# Designing an antibody Fv against an XRE family transcriptional regulator

The target is an XRE family transcriptional regulator from Lactobacillaceae.

Target sequence: MVAITINQSYLDRVGRLIGDIYAAQMKEKEVYEYLGVSKTTWMNVKSGLAGQNTINRVLNGAETYVAGVLNERRKQIN

Starting Fv, numbered sequentially along each chain: VH: QVQLVQSGAEVKKPGASVKVSCKASGYTFTDYSIHWVRQAPGQGLEWMGYIIPLDGKAKYNEKFKGKATMTSDTSASTAYMELSSLRSDDTAVYYCARLKKPTPNDKDYWGQGTTVTVSS VL: DIVMTQSPSTLSASVGDRVTITCKASQSIYRVLAWYQQKPGKAPKLLISDATRLESGVPSRFSGSGSGTEFTLTISSLQPDDFATYFCQQLRKLPYTFGQGTKLEIK

A model of the two together, with the target as the first chain:
């Protein structure tokens, strides 16, 4: 398994995503199942233990999905 | 350019099994899950589950646990679905699909469907 | 399971008509809904993703709206090529259920 170099920017990105998932009142499982990745792959991405192509696809997809849900929930709350 | 090509039609007797293949081309097979959807004659679409080629794990609609087994062969870029203990109500068209992810450049792709007919 | 209920089951309309197909979810799916078109003997074709996003190559007469539990697919000016069956699918939670379908018949 080829991992990326973990730095503060990566940690900040993952942290923002996890925070957004919780703010959207979602479970992480809803996110990674929608993306079609296993729990193991999801955990590896969060920890930087996946290849760069996998990390990019999963994080980009997750961020897009969660942002959409978060925006929709904010409209419903007013 | 992206294609999903399924195996040909099958006619089976009750109690038999059938294994439908779905060969993917035009993309990195391990980057996307493959979903299976069935459509009984004159009926709607029913989601059956998906296989994750990256690690070989599958997720099933509870309705099809014990009936369907989803696998993949990364070296052949092919997903499979096996249906066991066939009954006449398993008669349907079975599709494989790569369903769209939420990224701007993603698209869905569907196989042409495989007709499975179960008759005595 | 999230139940998706489409209405109407069959719709007859003339070329040029504005038609609306409705899909209701048994619980909130936010905007995580897709619309598909299926012609006889063919695989489904994605028209709309995320409730409102028109897919590349799909004519602009198609549009989607809604969020939460109620969604619509609208064809602003029906064309002969639009004769088909239409399905919604929720993609929020497994199993990723479809609506039962709406058959659009052209008079």
């Amino acid at each position: 398994m080829v991992a990326i170099t973990i730095n503060q920017s990566y940690l900040d990105r993952v942290g923002r995503l996890i925070g957004d998932i919780y703010a959207a009142q979602m479970k992480e499982k809803e996110v990674y199942e929608y993306l079609g990745v296993s729990k193991t792959t999801w955990m590896n991405v969060k920890s930087g233990l996946a290849g760069q192509n996998t990390i990019n696809r999963v994080l980009n997809g997750a961020e897009t999905y969660v942002a959409g849900v978060l925006n929709e929930r904010r409209k419903q709350i007013n | 350019q992206v294609q999903l090509v399924q195996s040909g039609a099958e006619v089976k007797k009750p109690g038999a099994s059938v294994k439908v293949s779905c060969k993917a081309s035009g993309y990195t097979f391990t980057d996307y899950s493959i979903h299976w959807v069935r459509q009984a004659p004159g009926q709607g679409l029913e989601w059956m589950g998906y296989i994750i080629p990256l690690d070989g794990k599958a997720k099933y609609n509870e309705k099809f646990k014990g009936k369907a087994t989803m696998t993949s062969d990364t070296s052949a870029s092919t997903a499979y679905m096996e249906l066991s203990s066939l009954r006449s109500d398993d008669t349907a068209v079975y599709y494989c699909a790569r369903l769209k992810k939420p990224t701007p450049n993603d698209k869905d792709y569907w196989g042409q469907g495989t007709t499975v007919t179960v008759s005595s | 399971d999230i139940v998706m209920t489409q209405s109407p089951s069959t719709l007859s309309a003339s070329v040029g008509d504005r038609v609306t197909i409705t899909c209701k979810a048994s619980q909130s799916i936010y905007r995580v809904l897709a619309w598909y078109q299926q012609k006889p003997g063919k695989a489904p074709k994605l028209l709309i993703s995320d409730a409102t996003r028109l897919e590349s190559g799909v004519p602009s007469r198609f549009s989607g709206s809604g969020s939460g539990t109620e969604f619509t697919l609208t064809i602003s000016s029906l064309q002969p090529d639009d004769f088909a069956t239409y399905f919604c699918q929720q993609l929020r939670k497994l199993p990723y259920t479809f609506g039962q379908g709406t058959k659009l018949e052209i008079k």

All structures and outcomes here are computed predictions, and none has been tested experimentally.

1. The first candidate carries VH T103E in CDR-H3, where threonine only grazes target G61. Predicted binding is much stronger, and this becomes the parent sequence. The glutamate hydrogen-bonds to the G61 backbone, while VL Y30 and VL R92 gain contacts with target E30. The longer side chain probably reaches a partner that threonine cannot.

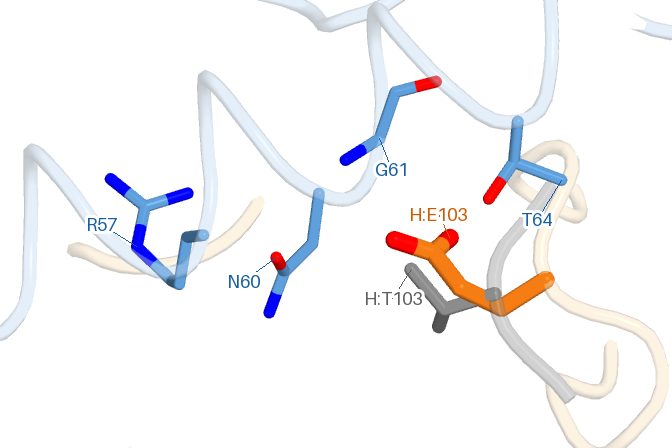
VH T103E, with the old side chain in gray, the new one in orange, and target R57, N60, G61 and T64 in blue. Throughout, dashed lines are the polar contacts of just the one model drawn; some don't hold up in repeat predictions, and the text doesn't count them.

2. VH K57D reverses the charge of a CDR-H2 lysine that hydrogen-bonds to target T40. Predicted binding hardly changes, so the parent sequence stays. The aspartate just brushes target S38. New hydrogen bonds elsewhere, including VH D55 to target T41, may offset losses such as the salt bridge from VH K59 to target E33.

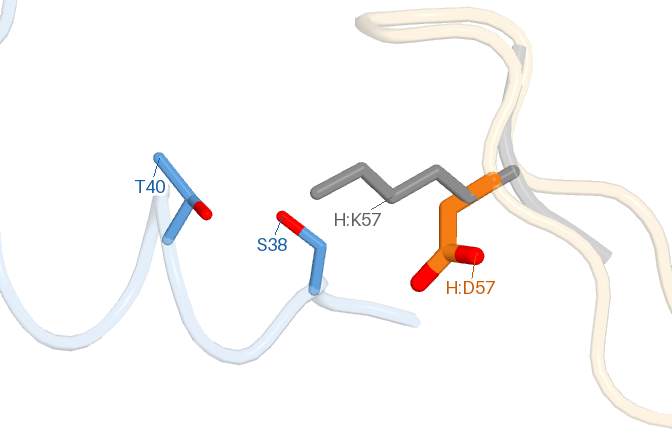
VH K57D beside target S38 and T40.

3. VH K59R replaces the CDR-H2 lysine that pairs with target E33. By the model, this candidate is more likely to bind, and the swap is kept. Arginine lies against target Y32 and E33 and hydrogen-bonds to the backbone of target V37. Its broad guanidinium group seems to add reach and packing while preserving the positive charge.

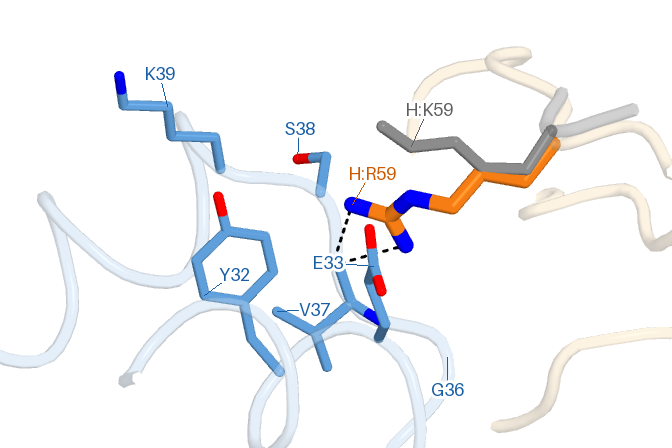
VH K59R with target Y32, E33 and V37.

4. This candidate combines VH R59F with VL R31I. The VH arginine touches target Y32, E33 and V37, while the VL arginine, in CDR-L1, rests on target G68 and hydrogen-bonds to its backbone. Predicted binding is much weaker, and both swaps are dropped. No reliable bound structure emerges. Losing hydrogen-bond donors may matter, but neither swap can be blamed alone.

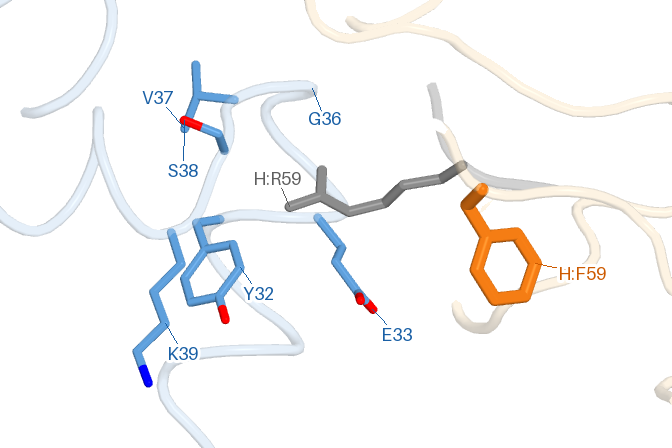
VH R59F near target Y32, E33 and V37.

5. VH R59Y changes the same contact with target Y32, E33 and V37, while VH K101R replaces a CDR-H3 lysine close to the like-charged target R57. The model makes this candidate far less likely to bind, so the parent sequence stands. Its placement is too uncertain to read contacts from. Tyrosine gives up the charge beside target E33 and arginine keeps one near target R57, so either could contribute.

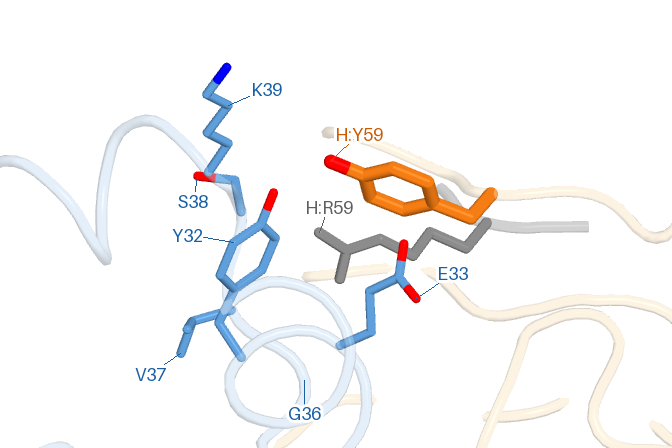
VH R59Y alongside target Y32, E33 and V37.

6. VL L94R puts arginine in place of a CDR-L3 leucine resting against target E33. Predicted binding weakens sharply, and the swap is discarded. Without a dependable complex, the cause is unclear. Arginine might seem a natural partner for glutamate, but this spot may need a compact, nonpolar side chain.

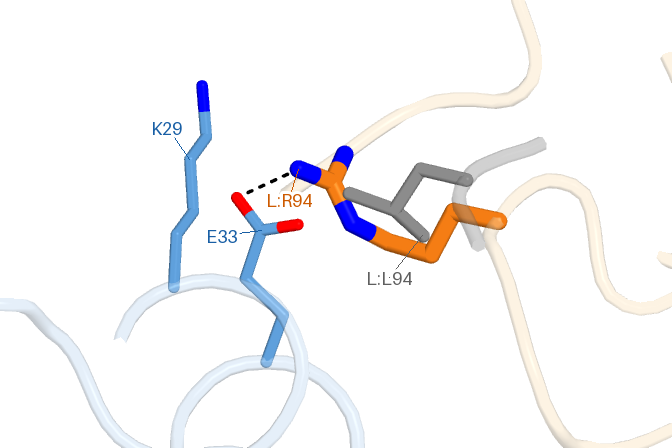
VL L94R with target K29 and E33.

7. VH I52D alters a CDR-H2 isoleucine covering target G36, V37 and S38, and VH R59K undoes the arginine at target Y32, E33 and V37. The pair gives much weaker predicted binding and is not kept. The aspartate touches V37 and hydrogen-bonds to the S38 backbone, while the lysine salt-bridges to E33 but sits near target K29. VH Y50 loses its hydrogen bond to the E33 backbone. Burying a charge against the target loop may be costly, compounding the loss of arginine.

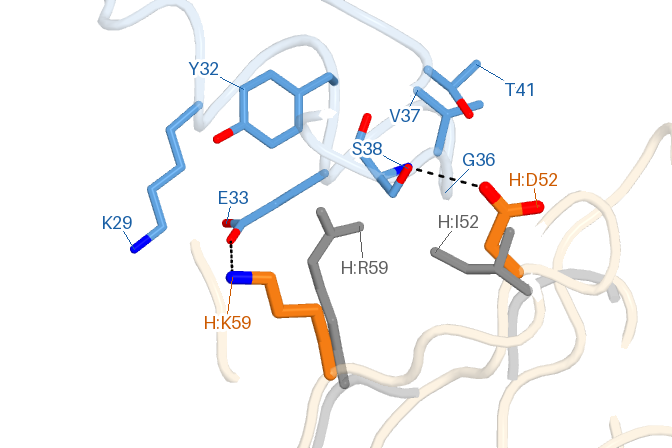
VH I52D and VH R59K with target K29, E33, G36, V37 and S38.

8. VH I52V shortens the side chain on target G36, V37 and S38, and VL L94S shortens the one on target E33. This candidate is far less likely to bind, by the model, and is set aside. No trustworthy arrangement is found. Reduced nonpolar packing at either site, or both, is a plausible cause.

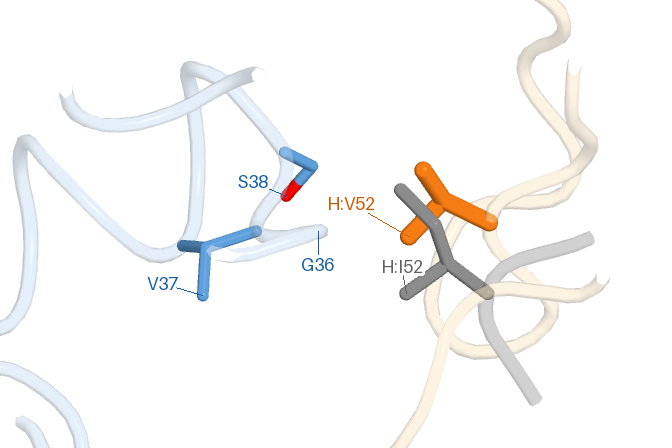
VH I52V beside target G36, V37 and S38.

9. VH D31V replaces a CDR-H1 aspartate that hydrogen-bonds to target N53 and engages target R57 through a salt bridge, packing and its own backbone. Predicted binding is far weaker, so aspartate stays. The model cannot place the variant with confidence. Valine's side chain offers neither charge nor hydrogen bonding, which probably explains the drop.

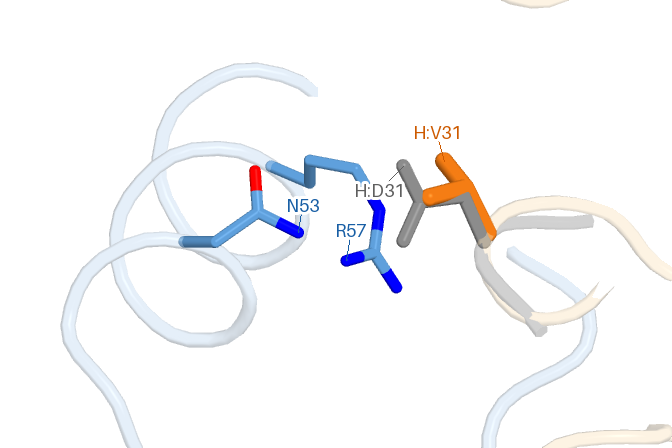
VH D31V overlaid on the parent sequence's pose, with target N53 and R57.

10. VL R31N changes the arginine on target G68, and VL L94I changes the leucine on target E33. Predicted binding is stronger, and both enter the parent sequence. Asparagine settles against target E72, and isoleucine keeps the E33 contact. VH R59 gains a salt bridge to E33, and VL R92 regains packing against target E30. The fit around these glutamates may improve, though the swaps' separate contributions are unknown.

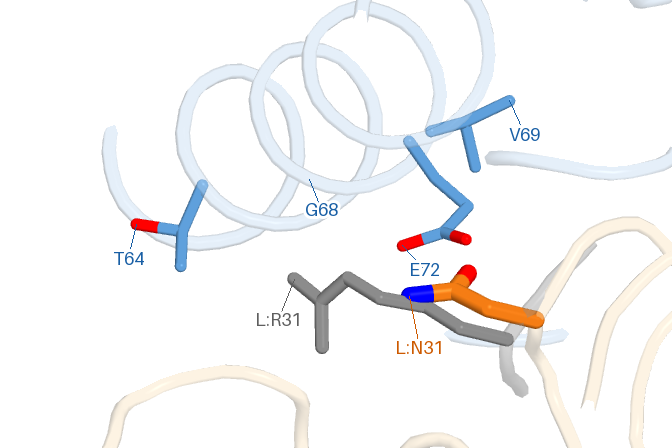
VL R31N with target T64, G68, V69 and E72.

11. VH R59Q replaces the arginine that now salt-bridges to target E33 as well as touching Y32 and V37. Alongside it, VL L91Y enlarges a CDR-L3 leucine lying against target Y34. By the model, binding is much less likely, and neither swap is retained. There is no reliable structure to inspect, so lost charge and crowding at Y34 are only possibilities.

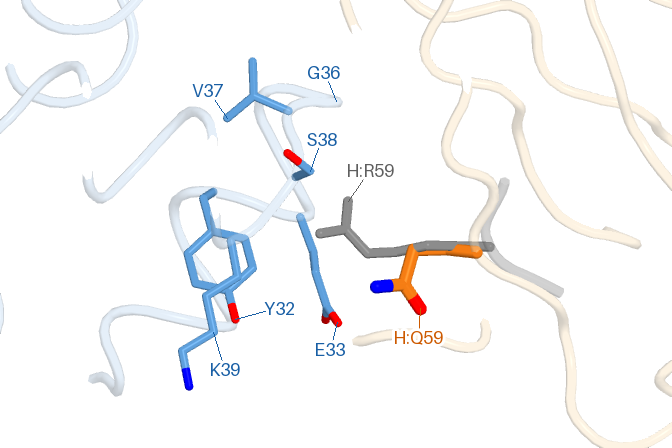
VH R59Q near target Y32, E33 and V37.

12. VH S33L changes a small CDR-H1 serine that hydrogen-bonds to the backbone of target G36. The result is much weaker predicted binding, leaving the parent sequence unchanged. Leucine touches G36 without that bond, VH D31 loses hydrogen bonds to target N53 and R57, and VH I52 loses contact with target V37. The added bulk probably pushes these neighbors out of position.

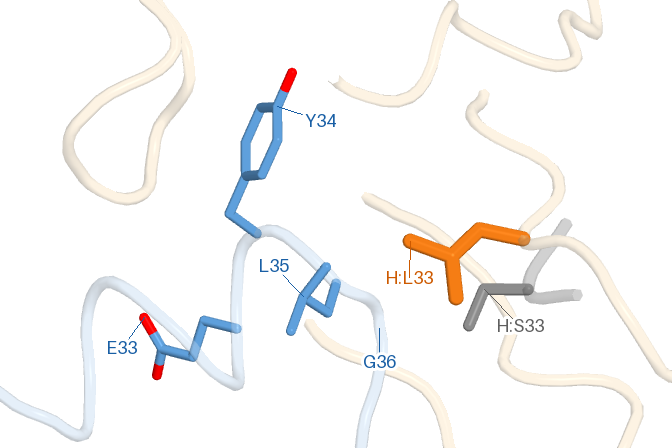
VH S33L with target E33, Y34, L35 and G36.

13. VL N31V exchanges the asparagine against target E72 for a branched, nonpolar residue. The model finds this candidate far less likely to bind, so asparagine remains. Valine still touches E72, and VH P102 gains contact with target G61, but hydrogen bonds from VH K57 to target T40 and VH E103 to G61 disappear. The Fv may shift as a whole, since the local contacts do not explain the loss.

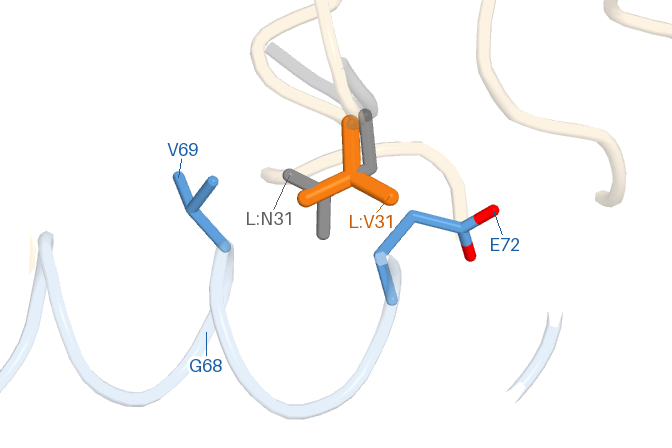
VL N31V beside target G68, V69 and E72.

14. VH R59K revisits the arginine on target Y32, E33 and V37. With it comes VL Y30F in CDR-L1, where tyrosine rests on target M26 and V69 and hydrogen-bonds to target E30. Predicted binding is about level, and the parent sequence is retained. Lysine keeps the E33 salt bridge despite nearby target K29, and phenylalanine keeps the M26 and V69 packing. The hydroxyl appears dispensable, at least in this pairing.

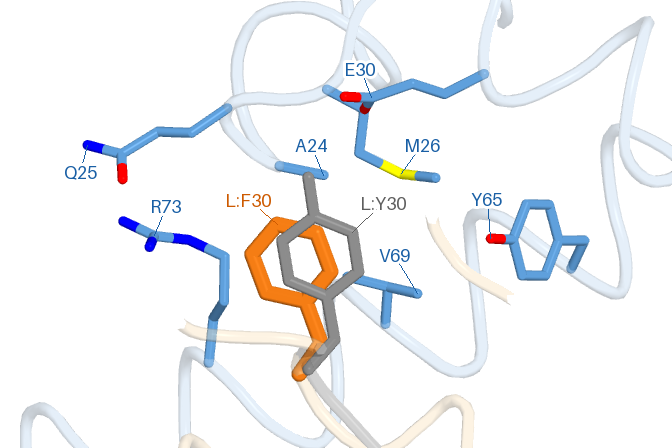
VL Y30F with target M26, E30 and V69.

15. VH R59Y and VL Y30K replace the same residues, the arginine at target Y32, E33 and V37 and the tyrosine at target M26, E30 and V69. Predicted binding falls steeply, and the candidate is dropped. The model settles on no convincing complex. Removing the VH charge, the VL ring or both could be responsible.

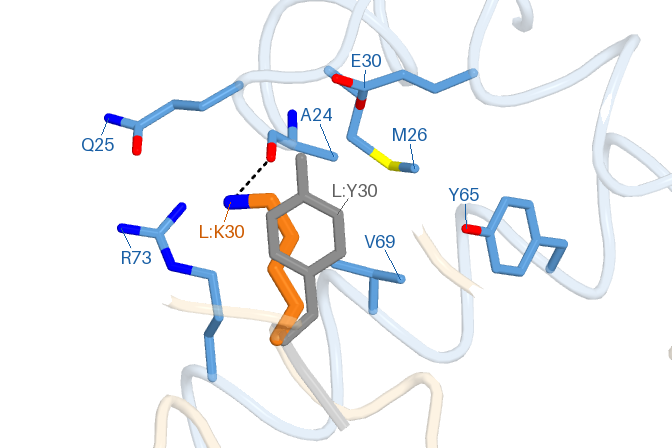
VL Y30K near target M26, E30 and V69.

The best design overall is candidate 10, which carries VH T103E, VH K59R, VL R31N and VL L94I. Its predicted binding is much stronger than that of the starting Fv, and its interface is modelled with confidence.

Final sequence: VH: QVQLVQSGAEVKKPGASVKVSCKASGYTFTDYSIHWVRQAPGQGLEWMGYIIPLDGKARYNEKFKGKATMTSDTSASTAYMELSSLRSDDTAVYYCARLKKPEPNDKDYWGQGTTVTVSS VL: DIVMTQSPSTLSASVGDRVTITCKASQSIYNVLAWYQQKPGKAPKLLISDATRLESGVPSRFSGSGSGTEFTLTISSLQPDDFATYFCQQLRKIPYTFGQGTKLEIK

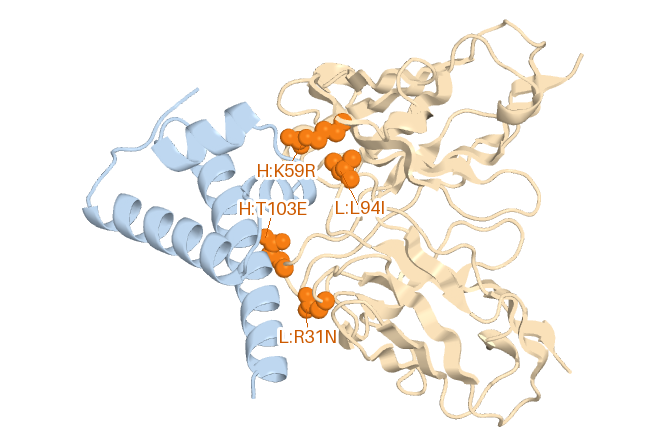
The whole final complex, with the target in pale blue, the binder in pale orange and side chains that differ from the start as orange spheres.

For this target, the predictions favor complementary charge combined with close packing. They support aspartate at VH 31, facing target N53 and R57, and glutamate at VH 103, reaching the target G61 backbone. Around target E33, they favor a positive residue at VH 59: arginine beats lysine as a single swap, although lysine holds level in a later pairing. Leucine or isoleucine suits VL 94, against the same glutamate.

The target loop from G36 to S38 appears to prefer a small hydrogen-bonding residue at VH 33 and isoleucine at VH 52. In VL, the favored choices are an aromatic ring at position 30 over target M26 and V69, asparagine at 31 beside target E72, and the original leucine at 91 against target Y34.

Single swaps argue most clearly against valine at VH 31 or VL 31, leucine at VH 33 and arginine at VL 94. Uncharged residues at VH 59, and smaller or acidic ones at VH 52, also look unfavorable, though that evidence comes only from paired swaps.